# Designing a minibinder against the replication factor C small subunit

The target is the small subunit of archaeal replication factor C, and the sequence used here may represent one domain of it. The site is mostly helical, with a short loop, and combines hydrophobic side chains with charged and polar ones.

Target sequence: MIELALSRKFVEARKKLHQLMISYGMSGEDVLIQMYRTIDSLQLSEREKVAVMDKIGEYNFRLVEGANELIQIEALLAQFLLIK

The starting binder has 65 residues and lays two helices against this site.

Starting sequence: SSGLSKPAKEYIKKRILKNIETNYKSYIEAKEIFKKYGGPESVEFIKKLFEKSLKENLELLKELD

All structures and binding effects described here are computed, not measured. Mutations are always in the binder, and the starting design is the first running best.

Mutant 1. For glutamate in place of Arg15 and alanine in place of Leu49, the model predicts impaired binding. Position 15 loses its hydrogen bond to the backbone of target Glu65, and Ala49 hardly reaches target Leu70 and Ile71, which the leucine covered. Either loss could be responsible, and neither mutation is kept.

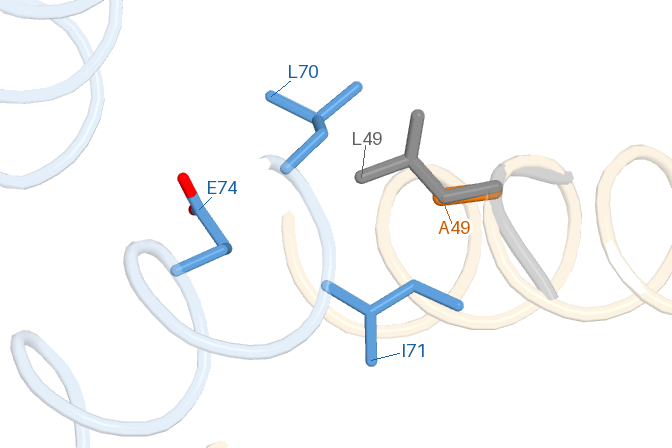
Alanine in place of Leu49 near target Leu70, Ile71 and Glu74, with the old side chain gray, the new one orange and target residues blue. The close-ups each come from a single predicted structure, whose polar contacts are dashed; the discussion ignores those that don't recur across predictions.

Mutant 2. Methionine in place of Arg15 and tyrosine in place of Phe45 give a predicted tie with the running best, which stays. The bond to target Glu65 is again lost, while Tyr45 keeps its packing on target Arg14 and Glu74 and adds a hydrogen bond to target His18. These changes may cancel, or both may matter little.

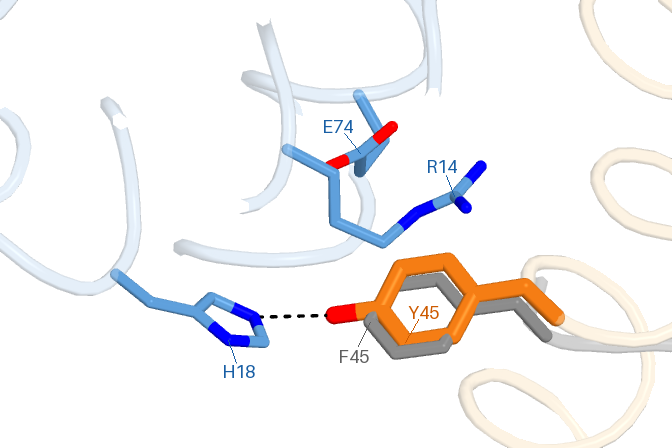
Tyrosine in place of Phe45, with target Arg14, His18 and Glu74.

Mutant 3. Alanine in place of Asn19 and tryptophan in place of Phe34 are predicted to reduce affinity. Alanine cannot keep the hydrogen bond to the backbone of target Gly66, and binder Arg15 loses its backbone partner too. Trp34 still lies against target Phe10, Ala78 and Leu81 but leaves Glu74, so the larger ring offers no evident compensation.

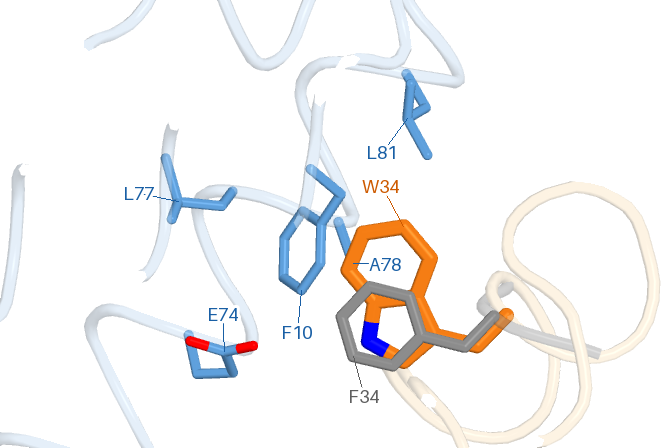
Tryptophan in place of Phe34, with target Phe10, Glu74, Leu77, Ala78 and Leu81.

Mutant 4. With tryptophan in place of both Asn23 and Glu29, computed affinity is far lower. In the running best, Asn23 hydrogen-bonds to target Gln72 and the Asn68 backbone, while Glu29 bonds to target Tyr59 and pairs with Arg62. Bulky rings probably suit these polar surroundings poorly, but the mutant cannot be placed reliably, so its contacts are unknown.

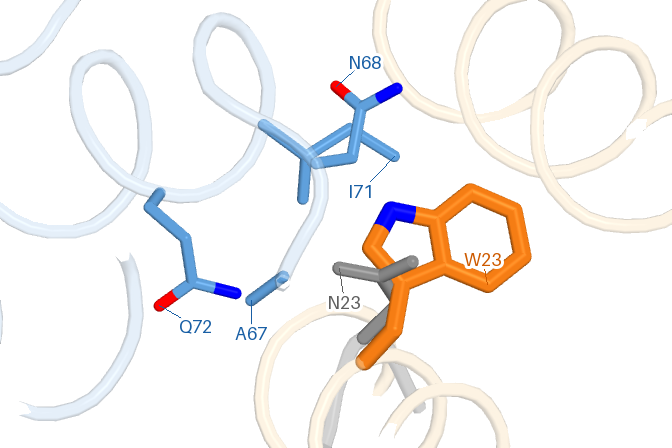
Tryptophan in place of Asn23, with target Ala67, Asn68, Ile71 and Gln72.

Mutant 5. For leucine in place of Asn19 and tryptophan in place of Thr22, the model indicates weaker binding. Leu19 touches target Gly66 without hydrogen-bonding to it, and Trp22 rests on target Phe61 and Arg62, where threonine met Arg62 and Ala67. Added hydrophobic bulk apparently does not replace the original fit against the loop.

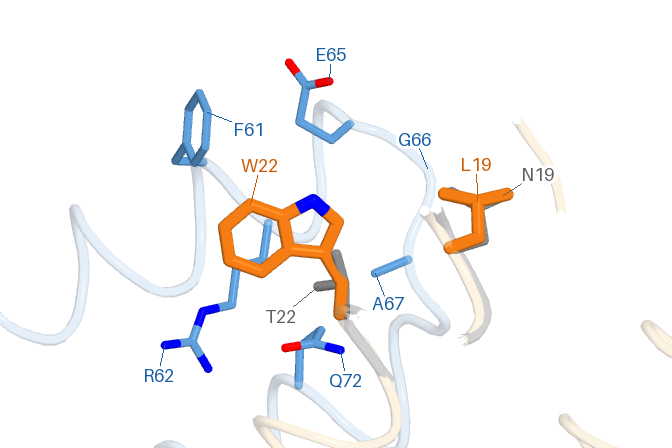
Tryptophan in place of Thr22 and leucine in place of Asn19, with target Phe61, Arg62, Gly66 and Ala67.

Mutant 6. Histidine in place of Phe45 has the predicted advantage over the running best. The new ring still packs against target Arg14, but also hydrogen-bonds to target Glu74, as phenylalanine cannot. Target Arg14 meanwhile trades a hydrogen bond with binder Ser42 for a salt bridge with binder Glu41. A compact polar ring seems to suit this charged patch, and His45 is carried forward.

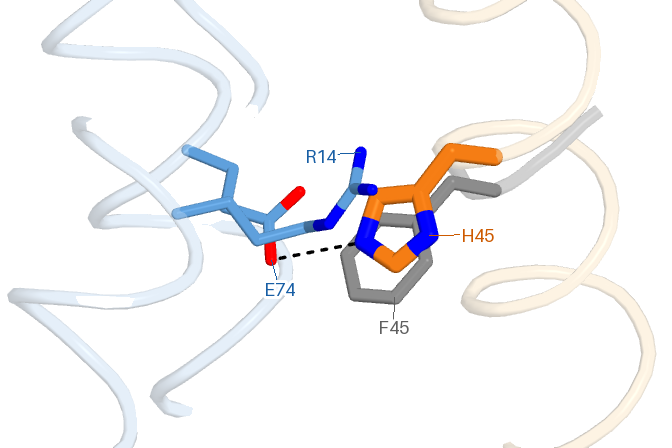
Histidine in place of Phe45, with target Arg14 and Glu74.

Mutant 7. Histidine in place of Lys18 and glutamine in place of Thr22 are expected to reduce affinity. His18 gains a hydrogen bond to target Glu65, which the lysine now only grazes, but Gln22 loses the packing on target Arg62 and Ala67. The short, branched threonine may be worth more than the new bond, although neither mutation is tested alone.

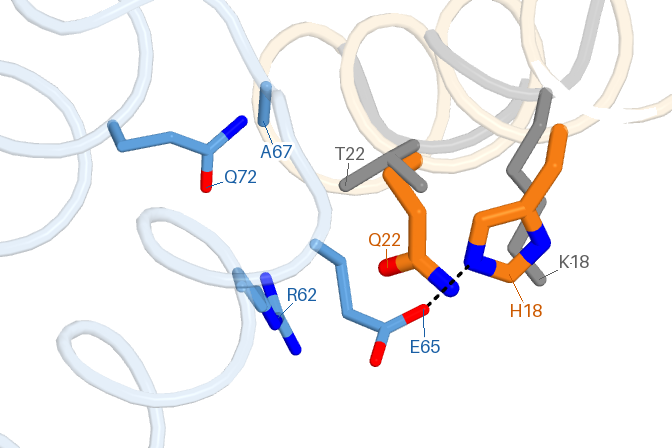
Glutamine in place of Thr22 and histidine in place of Lys18, with target Arg62, Glu65, Ala67 and Gln72.

Mutant 8. With leucine in place of Tyr37 and aspartate in place of Asn57, computed affinity is higher. Position 37 moves from target Arg8 and Leu82 to Leu81, a plausible hydrophobic match. Position 57 has no lasting target contact before or after, though an indirect contribution remains possible. Both mutations join the running best.

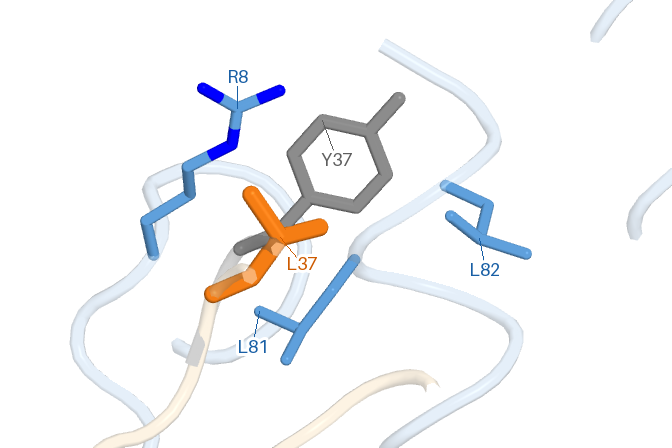
Leucine in place of Tyr37, with target Arg8, Leu81 and Leu82.

Mutant 9. For isoleucine in place of Glu51, the model shows essentially unaltered binding. Neither side chain engages the target steadily, which is consistent with the result, and the running best stands.

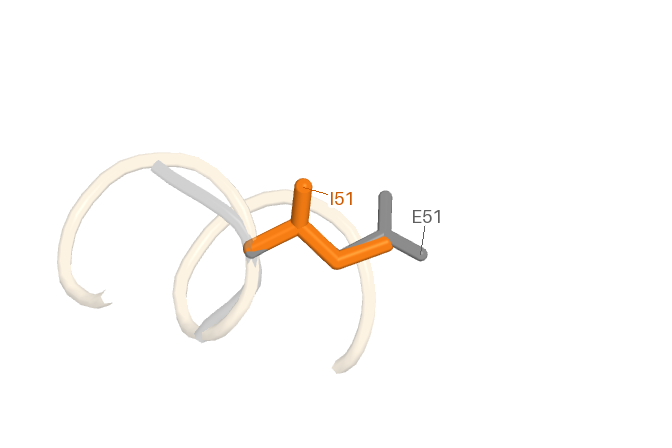
Isoleucine in place of Glu51, with no target residue close enough to draw.

Mutant 10. Alanine in place of Phe34 and aspartate in place of Glu41 leave a large predicted advantage with the running best. Ala34 gives up the ring's contacts with target Phe10, Ala78 and Leu81. Aspartate, one carbon shorter than glutamate, loses the salt bridge to target Arg14. Both shortenings may contribute.

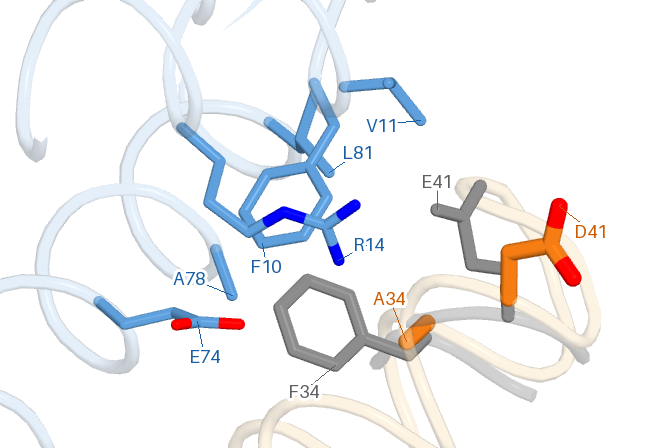
Alanine in place of Phe34 and aspartate in place of Glu41, with target Phe10, Arg14, Ala78 and Leu81.

Mutant 11. Lysine in place of Arg15, glutamine in place of Asn19, asparagine in place of Ile46 and phenylalanine in place of Leu49 are predicted to reduce affinity sharply. Arg15 and Asn19 had bonded to the target backbone, Ile46 had brushed target Ile71 and Glu74, and Leu49 had rested on target Leu70 and Glu74. No dependable arrangement emerges for the mutant, so contacts cannot identify the cause.

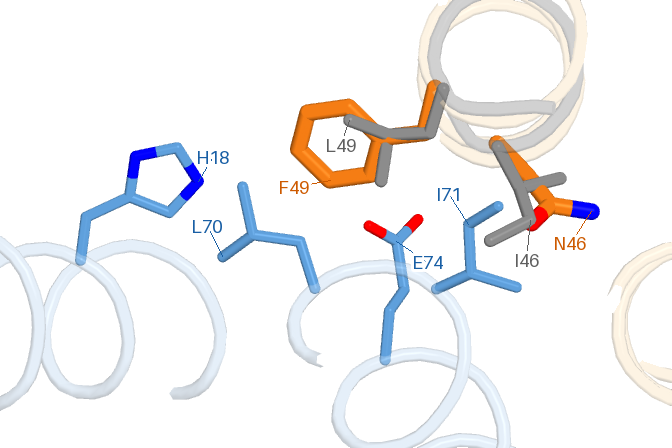
Phenylalanine in place of Leu49 and asparagine in place of Ile46, with target His18, Leu70, Ile71 and Glu74.

Mutant 12. With tyrosine in place of Leu60, modelled affinity is similar to that of the running best. This position on the second helix makes no stable target contact with either residue, and the mutation is not retained.

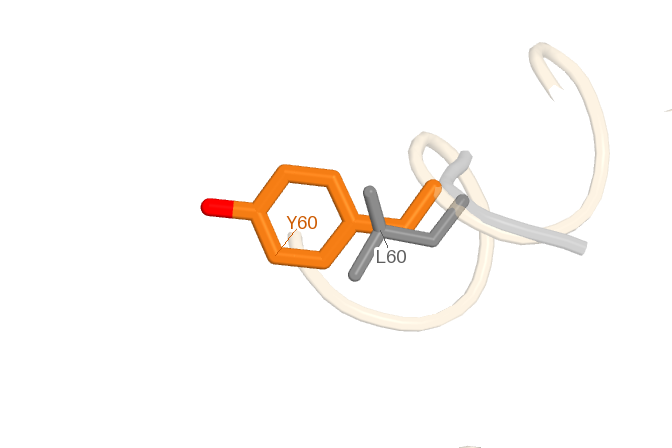
Tyrosine in place of Leu60, with no target residue close enough to draw.

Mutant 13. For lysine in place of Thr22, tryptophan in place of Asn23, glutamine in place of Ala30 and methionine in place of Ile33, the model predicts severely impaired binding. The original residues follow the target from Arg62 across the loop to Ala75 and Leu82. Longer side chains may crowd this face, although the mutant's placement is too uncertain to tell. Both mutants containing Trp23 fare badly, but neither isolates it.

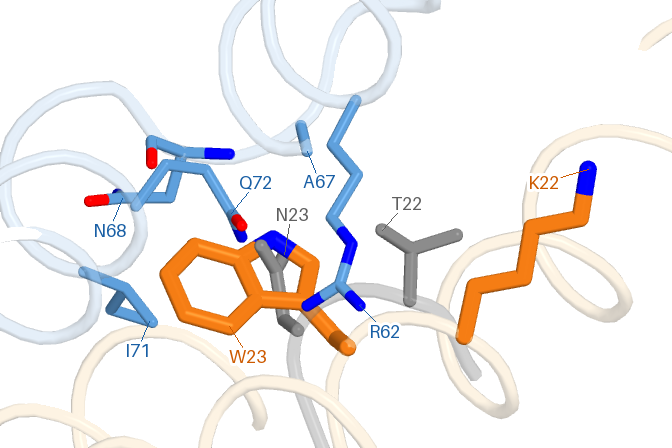
Tryptophan in place of Asn23 and lysine in place of Thr22, laid onto the earlier design's pose, with target Arg62, Ala67, Asn68, Ile71 and Gln72.

Mutant 14. Arginine in place of Lys18 and leucine in place of Phe34 give the mutant the predicted advantage. Where lysine had no steady partner, Arg18 packs against target Glu65 and forms a salt bridge with it. Leu34 loses target Leu81 but, unlike alanine, retains Phe10 and Ala78, suggesting that an aromatic ring is dispensable here. The credit cannot be divided, and both are carried forward.

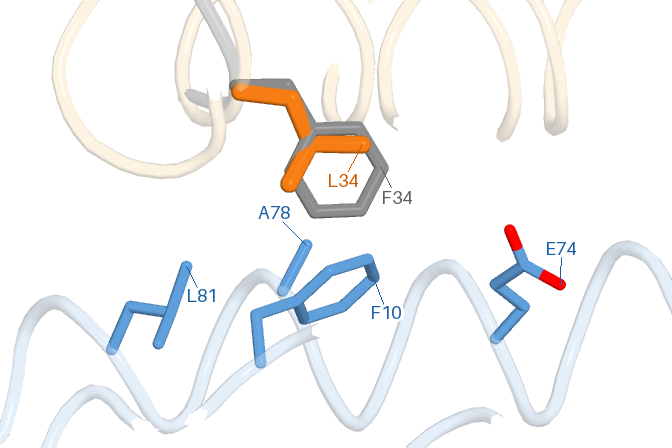
Leucine in place of Phe34, with target Phe10, Glu74, Ala78 and Leu81.

Mutant 15. Serine in place of Asn19, valine in place of Ser26, glycine in place of Tyr27 and tyrosine in place of Phe50 are expected to reduce affinity greatly. Ser19 keeps the bond to target Gly66, and Tyr50 stays on target Ile71. Val26, however, replaces hydrogen bonds to target Arg62 and Gln72 with simple packing, and binder Glu29 loses its bond to target Tyr59. Damage to this polar network is a plausible cause, and glycine may also destabilize the helix.

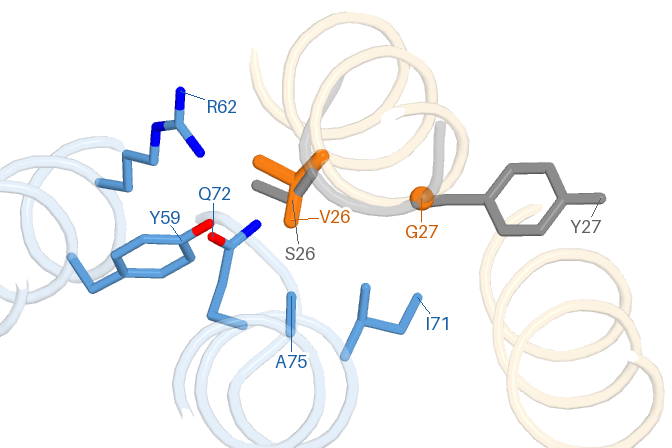
Valine in place of Ser26 and glycine in place of Tyr27, with target Tyr59, Arg62, Ile71, Gln72 and Ala75.

Mutant 16. With aspartate in place of Ile33, computed affinity is far lower. Isoleucine nestles among target Ala78, Gln79, Leu81 and Leu82, whereas aspartate packs only against Leu82 and hydrogen-bonds to Gln79. That bond probably cannot repay the lost packing and the cost of moving a charge from water into a largely hydrophobic patch.

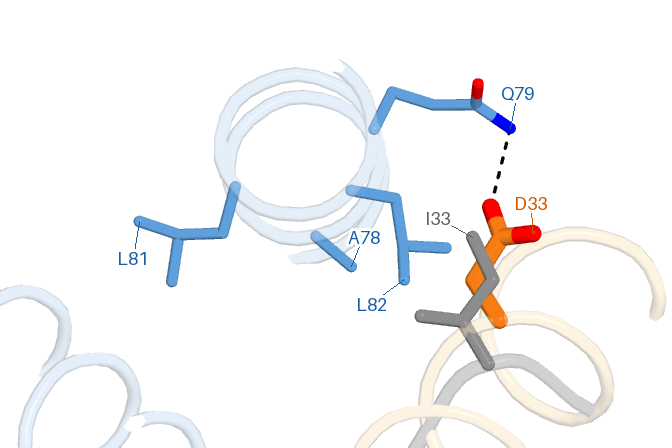
Aspartate in place of Ile33, with target Ala78, Gln79, Leu81 and Leu82.

Mutant 17. For tyrosine in place of Ser42, the model indicates much weaker binding. Serine touches target Phe10, and tyrosine extends to Val11 and Arg14 as well. Although binder His45 gains a hydrogen bond to target Arg14, binder Glu41 loses its salt bridge there, and binder Ile46 leaves target Glu74. The large ring seems to win its contacts at its neighbors' expense.

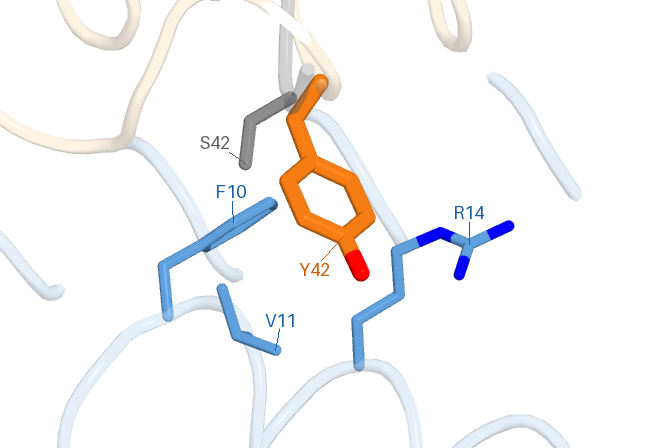
Tyrosine in place of Ser42, with target Phe10, Val11 and Arg14.

Mutant 18. Asparagine in place of Gly3, lysine in place of Glu21, isoleucine in place of Glu51 and alanine in place of Glu59 give a predicted advantage over the running best. None of these positions holds a steady target contact, so contacts do not explain the gain. The binder's more positive net charge or a change in its stability might contribute. All four are kept.

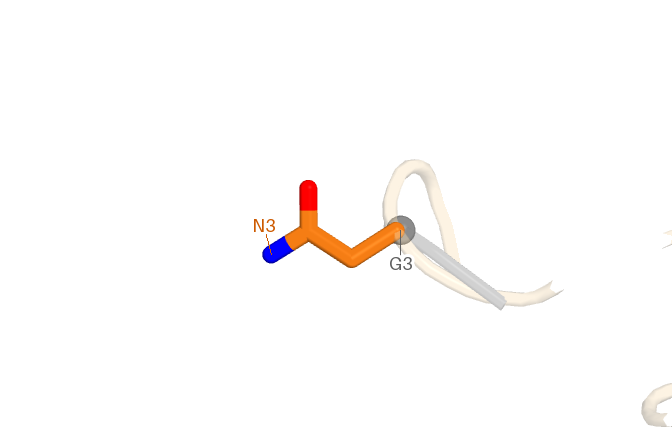
Asparagine in place of Gly3, with no target residue close enough to draw.

Mutant 18 is the best design overall, with a confidently modelled interface and far better predicted binding than the start. It carries Asn3, Arg18, Lys21, Leu34, Leu37, His45, Ile51, Asp57 and Ala59.

Final sequence: SSNLSKPAKEYIKKRILRNIKTNYKSYIEAKEILKKLGGPESVEHIKKLFIKSLKEDLALLKELD

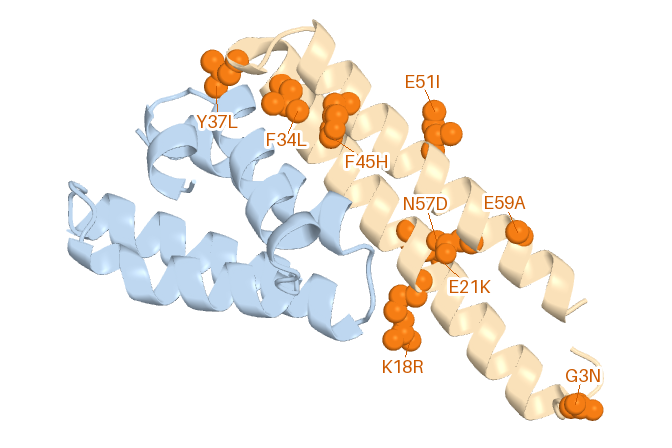
The final complex, with the target pale blue, the binder pale orange and side chains that differ from the start as orange spheres.

The predictions favor a first binder helix that runs from polar to hydrophobic. Asn19 and Asn23 hydrogen-bond to the target's loop backbone, compact Thr22 packs beside them, and Ser26 and Glu29 between them engage target Tyr59, Arg62 and Gln72. Arg18 rests on target Glu65, although its salt bridge is absent from the final model. Further along, small Ala30 faces target Ala75, and Ile33, Leu34 and Leu37 cover the patch around target Phe10, Ala78, Leu81 and Leu82. Evidence is clearest for Ile33, since the others change only in combination.

On the second helix, the predictions favor small Ser42, a Glu41 long enough to reach target Arg14, and polar His45 beside target Glu74, with hydrophobic Ile46, Leu49 and Phe50 around target Ile71. They argue against a negative charge at binder position 33 and a large ring at 42. More tentatively, they disfavor bulk at 22 and 23, alanine at 34 or 49, and the loss of hydrogen-bonding groups at 19 and 26.